The target is an HTH arsR-type domain-containing protein from Chloroflexota.

Target sequence: MTSATRKPTNVSMDESIKALLQSKVNSFIKWDLVRFFHDTPHAKDTADNIARYIGRDLRTVEHELESLVESDILLVERVSDMSVYYLINDSPTRELIHRFMEACHDRNFRVKVINQVIQAMQFSPRHDF

Starting nanobody, numbered sequentially along the chain: QVQLVESGGGLAQAGGSLRLSCAASGRTFSIELVAWFRQPPGKEREFVAAGFWREDITYYADSVKGRFTISRDNAKNTVYLQMNSLKPEDTAVYYCAAKVEDPRGYPASFAYWGQGTQVTVSS

Folding the sequences together gives this model.
């Protein structure tokens, strides 16, 4: 059980989180992926398994995973003929992601995140949802 | 958990109007945001409009702003897309989709999709 009694009311979106959303976590699927890796920090798995865990199409998840590798949120490792993805071990990045995930418990903050992601979708040539 | 059913599509003349409905059932209390997407023939699915389930905040793609209006009827658990000044470019299959809150935290994406409803706008 998470901290259900917590009542965050005035969580602001600082510049580090704004930058994260503008260039790195700029789709709803990437948000799902970051949440997955935050909640399961030992996860090191293939795109196929990750897609199954978050309930999304494999092709779409592969694209978004590669984007998160390019933006230094995830790392990828070749194991035999398979690519396995895992959260970058960089402490400042992990702390930023944790702050973002904790702030997402606040509805007003989530409304701001949804606004940022919708804006990013309108400017993206990709069709990821 | 949540089911969505679109209706109201059909054939329209350029300059005409249609109203699409998206009826939600199941665990509708968990819905955070409902969005309309469309897929034109031979093209990728694109964002059209979105509205929060509880807040009076809406969003529109630039291509539909001023012509389309998203609204909701809380008593019927239904979201509407009023489409005015229709253009042949609005021809597409229209989908509604819902983003839900999940206490376990996995689905931030639009997890529930309707079957789609065809809108055809003749010139």
């Amino acid at each position: 059980m998470t901290s259900a009694t917590r009542k965050p009311t005035n969580v602001s979106m600082d510049e580090s989180i704004k930058a994260l959303l503008q260039s790195k976590v700029n789709s709803f699927i990437k948000w799902d992926l970051v949440r997955f890796f935050h909640d399961t920090p030992h996860a090191k798995d293939t795109a196929d398994n990750i897609a199954r865990y978050i309930g999304r199409d494999l092709r779409t998840v592969e694209h978004e995973l590669e984007s998160l590798v390019e933006s230094d949120i995830l790392l990828v490792e070749r194991v035999s003929d398979m690519s396995v993805y895992y959260l970058i071990n960089d402490s400042p990045t992990r702390e930023l992601i944790h702050r973002f995930m904790e702030a997402c418990h606040d509805r007003n903050f989530r409304v701001k995140v949804i606004n940022q992601v919708i804006q990013a979708m309108q400017f993206s040539p990709r069709h990821d949802f | 958990q949540v089911q969505l059913v679109e209706s109201g599509g059909g054939l329209a003349q350029a300059g005409g109007s249609l109203r699409l409905s998206c009826a939600a059932s199941g665990r509708t209390f968990s819905i955070e945001l409902v969005a309309w997407f469309r897929q034109p023939p031979g093209k990728e699915r694109e964002f059209v409009a979105a509205g929060f389930w509880r807040e009076d905040i809406t969003y529109y793609a630039d291509s539909v702003k001023g012509r389309f209006t998203i609204s909701r009827d809380n008593a019927k658990n239904t979201v509407y897309l009023q489409m005015n000044s229709l253009k042949p470019e609005d021809t597409a299959v229209y989908y509604c989709a819902a983003k839900v809150e999940d206490p376990r935290g996995y689905p931030a994406s639009f997890a529930y999709w309707g079957q789609g409803t065809q809108v055809t706008v003749s010139s």

All structures and changes in binding described here are computed predictions, with no measurement to confirm them.

Would changing the nanobody's alanine 108 to valine improve on the starting design?

Prediction: No, it is a lateral change. This CDR3 residue keeps its backbone hydrogen bond to target Asp32, while its side chain trades contact with target Trp31 for Asp32 and Arg35. The starting design remains the current lead.

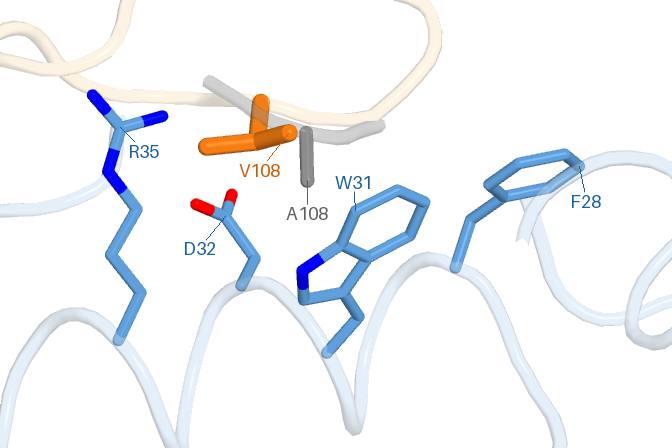
Alanine 108 to valine near target Trp31, Asp32 and Arg35, with the old side chain gray, the new one orange and target residues blue. Here and below, any dashes link polar atoms that lie close in one sampled model; the text goes by what most predictions agree on, which may be fewer bonds.

Is the interaction likely to be reinforced by alanine 108 to isoleucine?

Prediction: No, it is likely left as is. Isoleucine reaches target Trp31, Asp32 and Arg35 together and preserves the backbone bond. Extra hydrophobic bulk seems tolerated but unrewarded on this partly charged surface, and alanine stays.

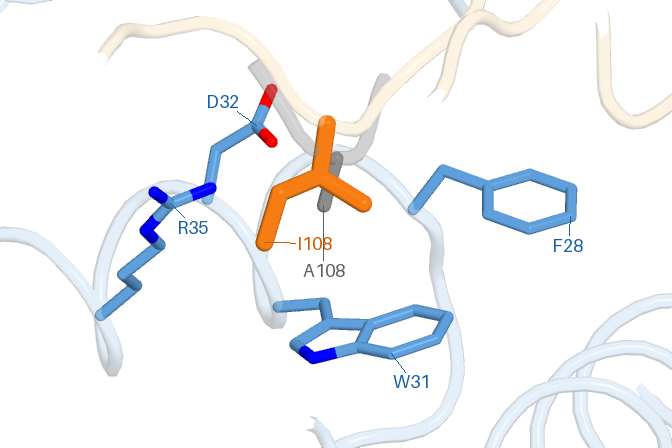
Alanine 108 to isoleucine beside target Trp31, Asp32 and Arg35.

How does pairing tyrosine 59 to phenylalanine with lysine 99 to glutamine alter the interaction?

Prediction: It is essentially unaltered. In CDR2, Phe59 adds target Val111 and Ile114 to the tyrosine's contacts with Asn115 and Ile118. In CDR3, Lys99 lies against target Phe28 and Ile114, whereas Gln99 only grazes Phe28. Salt bridges to target Arg107 and Arg110 also disappear elsewhere. Gains and losses may cancel, and neither substitution is kept.

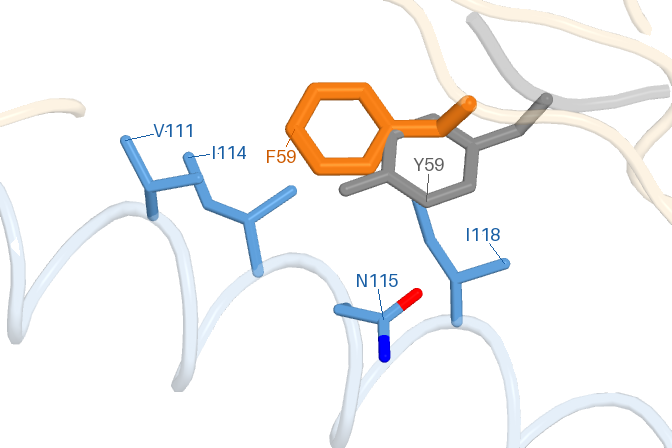
Tyrosine 59 to phenylalanine among target Val111, Ile114, Asn115 and Ile118.

Would swapping the current lead for the proline 107 to glycine variant give a better design?

Prediction: No, the two are about level. Either CDR3 residue merely brushes target Asp32, so little contact is at stake. Proline stays.

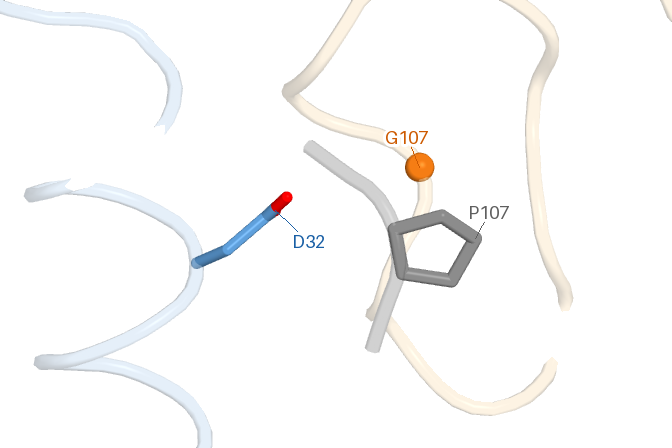
Proline 107 to glycine near target Asp32.

Is arginine 54 to leucine likely to strengthen the interaction?

Prediction: No, it likely stays the same. The CDR2 arginine sits close to the like-charged target Arg107, and leucine replaces that pairing with nonpolar contact. However, binder Glu101 loses its salt bridge to Arg107, which may offset the relief. The current lead stands.

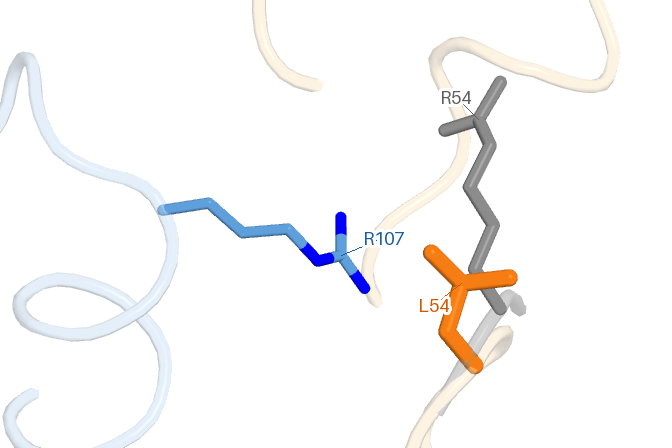
Arginine 54 to leucine beside target Arg107.

What do valine 34 to isoleucine and lysine 99 to phenylalanine together do to the interaction?

Prediction: It is diminished. CDR1 position 34 has no lasting target contact in either form, and Phe99 meets target Phe28 and Ile114 just as lysine does. Binder Asp102 gains a salt bridge to target Arg35, while Glu101 loses its bridge to target Arg107. These contacts do not single out a cause, and both substitutions are dropped.

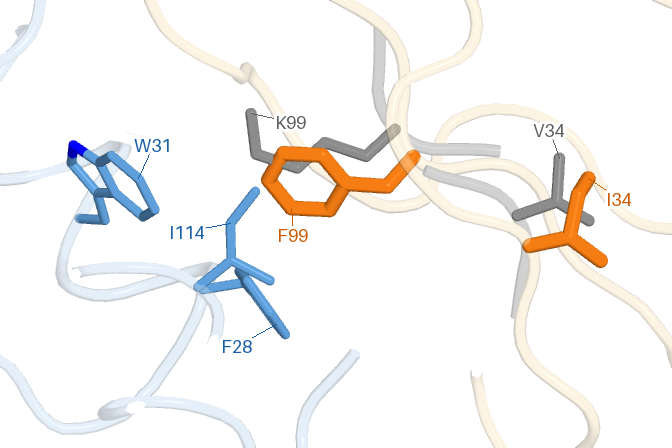
Lysine 99 to phenylalanine and valine 34 to isoleucine, with target Phe28, Trp31 and Ile114.

Would the tyrosine 106 to leucine variant improve on the current lead?

Prediction: Yes, it is an improvement. The CDR3 tyrosine only skims target Asp32 and Arg35, while leucine settles against Arg35. Arginine has a hydrocarbon stem beneath its charged tip, which the smaller, branched side chain may fit more closely. This variant becomes the current lead.

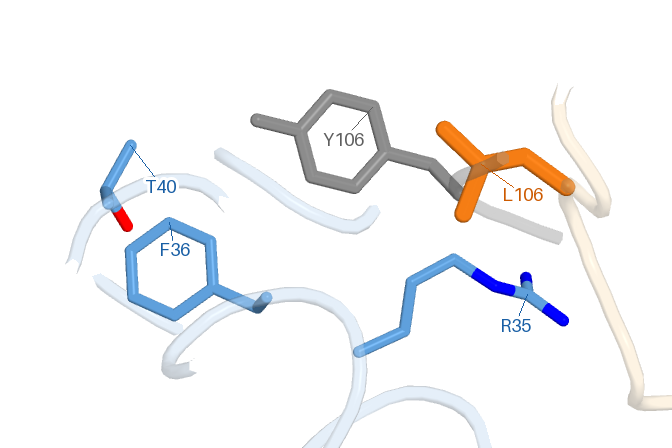
Tyrosine 106 to leucine near target Arg35, Phe36 and Thr40.

With Leu106 in place, is proline 107 to glycine likely to reinforce the interaction?

Prediction: No, it is likely undermined. A faint contact with target Arg35 gives way to one with Asp32, and binder Leu106 even gains contact with target Phe36. The contacts do not explain the decline, though this version of the loop may depend more on proline's rigidity. The variant is set aside.

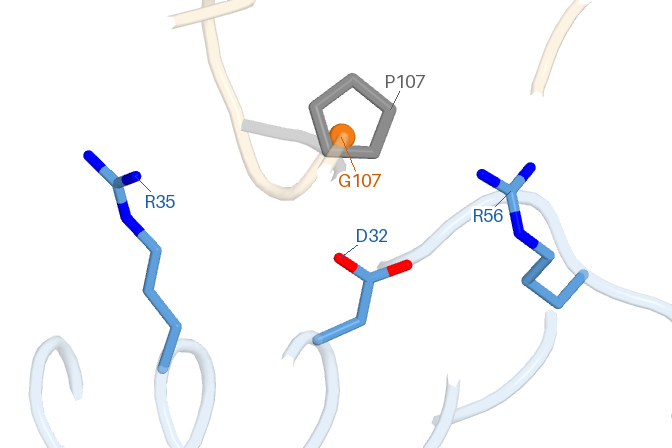
Proline 107 to glycine near target Asp32, Arg35 and Arg56.

How does isoleucine 57 to glycine affect the interaction?

Prediction: It is weakened. This CDR2 residue gives up only a light touch on target Val111, but framework Phe37 and Phe47 both lose target Met121, and Phe47 also loses Ile118. Isoleucine may help position the wider hydrophobic face, and it is retained.

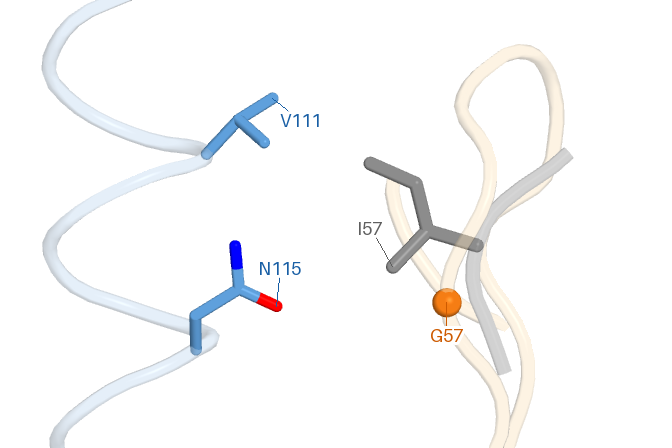
Isoleucine 57 to glycine near target Val111 and Asn115.

Would exchanging the current lead for the serine 109 to arginine variant be an advance?

Prediction: No, it is a setback. The CDR3 serine lies at the fringe of target Asp32 and Arg56. Arginine forms a hydrogen bond to the backbone of target Gly55, but its bulk and positive charge may be awkward near Arg56. Serine stays.

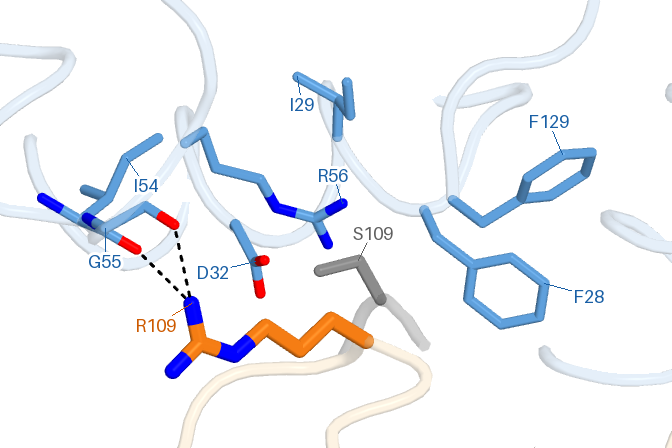
Serine 109 to arginine near target Asp32, Gly55 and Arg56.

Is the interaction likely to be reinforced by proline 107 to valine?

Prediction: No, it is likely undermined. Valine grazes target Asp32 where proline grazes Arg35, and binder Phe37 loses target Met121. Since glycine also fares worse in this lead, proline's backbone constraint may matter more than side-chain size. The current lead is unchanged.

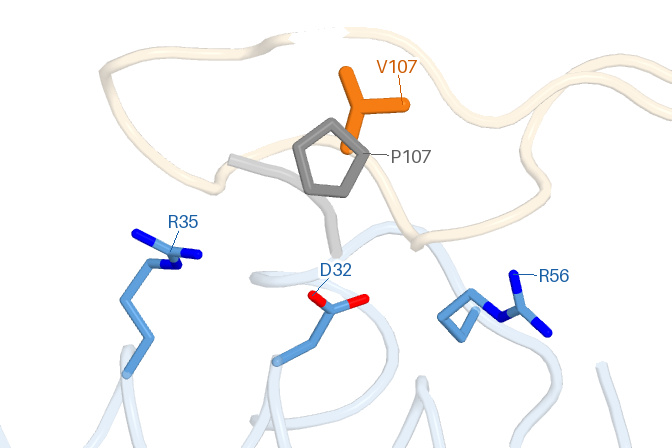
Proline 107 to valine near target Asp32, Arg35 and Arg56.

How does combining lysine 99 to arginine with proline 107 to glycine alter the interaction?

Prediction: It is enhanced. Arg99 keeps lysine's contact with target Phe28, adds Phe129 and forms a salt bridge with Asp32, despite approaching the like-charged Arg56. Gly107 trades a marginal contact with target Arg35 for equally faint ones with Cys104 and Arg110.

Glycine alone is a setback in the same lead, so arginine appears to make the difference, although it is never tried with proline present. Its flat, charged tip can serve both aromatic and acidic partners. Both substitutions enter the current lead.

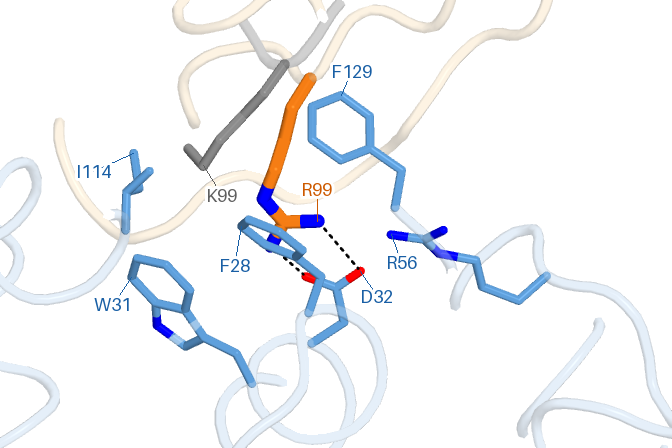
Lysine 99 to arginine among target Phe28, Asp32, Arg56 and Phe129.

Would the tyrosine 59 to glutamate variant outdo the current lead?

Prediction: No, it is a large setback. Glutamate keeps contact with target Ile118 and makes a hydrogen bond to Gln119, but loses Asn115. The new bond probably cannot repay replacing an aromatic ring with a charge on a largely hydrophobic helix face. Tyrosine stays.

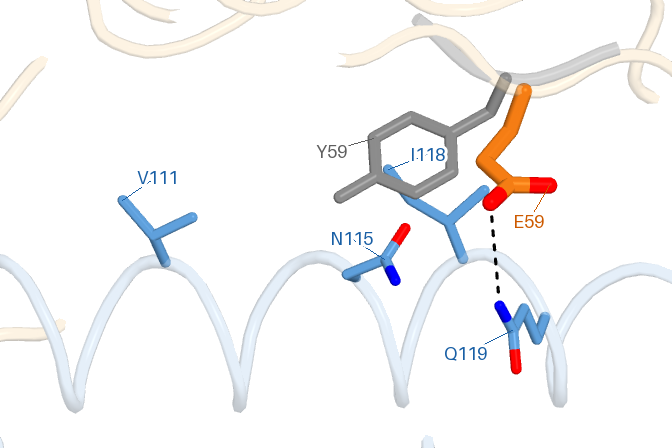
Tyrosine 59 to glutamate near target Asn115, Ile118 and Gln119.

Are phenylalanine 52 to glycine and arginine 54 to asparagine together likely to strengthen the interaction?

Prediction: No, it is likely undermined severely. Phe52 covers target Val111 and Ile114, and Arg54 lies near target Arg107, but neither CDR2 replacement holds any contact. The nanobody shifts, with Leu33 and Ala35 losing target Phe129 and Phe37 losing Met121. Lost hydrophobic cover is a plausible cause, though the substitutions cannot be separated. Neither is kept.

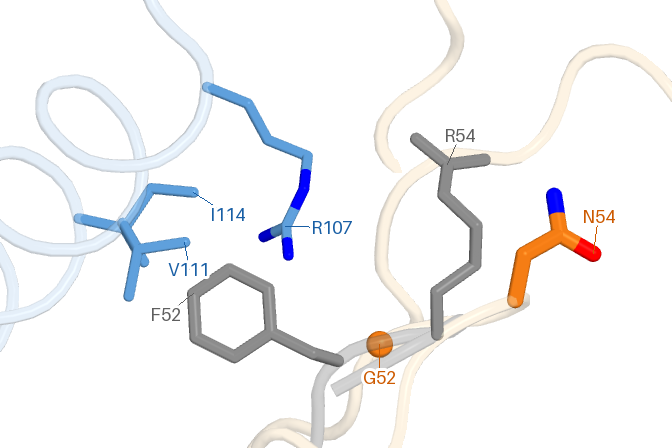
Phenylalanine 52 to glycine and arginine 54 to asparagine, with target Arg107, Val111 and Ile114.

What does phenylalanine 52 to isoleucine do to the interaction?

Prediction: It leaves it about the same. Isoleucine loses target Val111 and only brushes Arg107 and Ile114. Meanwhile, binder Glu44 gains a salt bridge to target Arg126, and binder Arg54 no longer crowds target Arg107, which may compensate. The ring seems dispensable when some hydrophobic bulk remains, but the current lead keeps it.

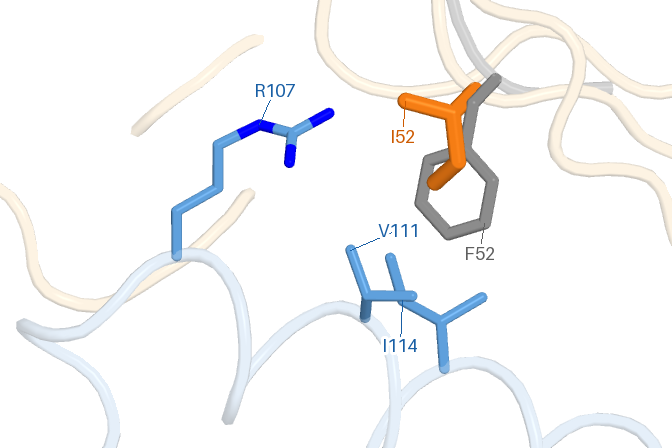
Phenylalanine 52 to isoleucine near target Arg107, Val111 and Ile114.

Would swapping the current lead for the phenylalanine 110 to serine variant improve the design?

Prediction: Yes, it is an improvement. In this lead the CDR3 ring hardly reaches target Ile54, whereas serine forms hydrogen bonds with target Asp32 and Arg56. Nearby, binder Gly107 bonds backbone to backbone with target Tyr53, and binder Ser109 bonds to the backbone of target Gly55, although binder Arg45 loses a salt bridge to target Asp128. A small polar side chain seems to let the loop settle into this charged site. The variant becomes the current lead.

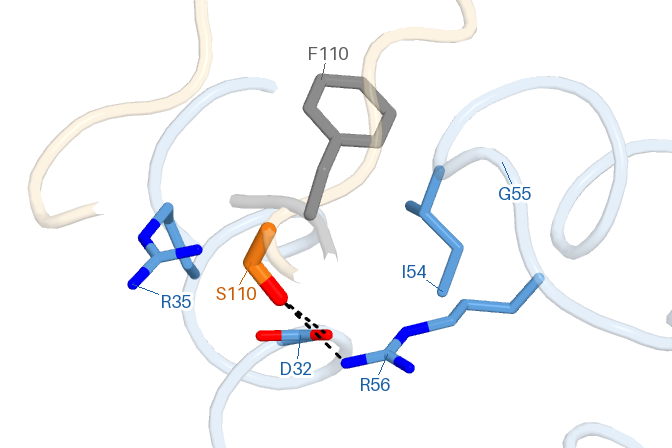
Phenylalanine 110 to serine near target Asp32, Gly55 and Arg56.

The best design overall carries tyrosine 106 to leucine, lysine 99 to arginine, proline 107 to glycine and phenylalanine 110 to serine, all in CDR3. It is predicted to bind far better than the start, with a confidently modelled interface in which Leu106 now rests against target Tyr53.

Final sequence: QVQLVESGGGLAQAGGSLRLSCAASGRTFSIELVAWFRQPPGKEREFVAAGFWREDITYYADSVKGRFTISRDNAKNTVYLQMNSLKPEDTAVYYCAARVEDPRGLGASSAYWGQGTQVTVSS

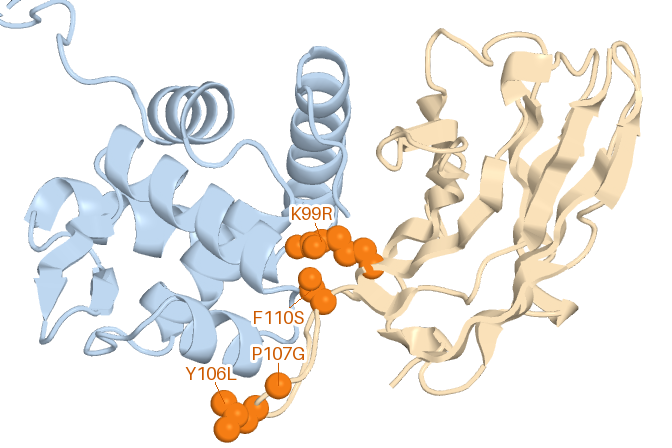
The whole final complex, with the target pale blue, the binder pale orange and the changed side chains as orange spheres.

The predictions favor a binder that covers the target's hydrophobic surface while matching the charges around it. Target Val111, Ile114, Ile118 and Met121 suit nonpolar or aromatic side chains, supplied by binder Leu33, Phe37, Phe47, Phe52 and Tyr59. Target Phe129 is surrounded by binder residues including Phe37, Arg99 and Trp113, and target Arg107 and Arg110 pair with binder Glu32, Glu55 and Glu101.

In CDR3, the predictions favor leucine at 106, arginine at 99 to reach target Phe28, Phe129 and Asp32, and small hydrogen-bonding side chains at 109 and 110 for target Asp32, Gly55 and Arg56. Added bulk at binder position 108 brings no evident gain. They argue against glutamate at 59, arginine at 109, glycine at 57 and trimming 52 and 54 together, and against replacing Pro107 beside Leu106 unless Arg99 comes with it.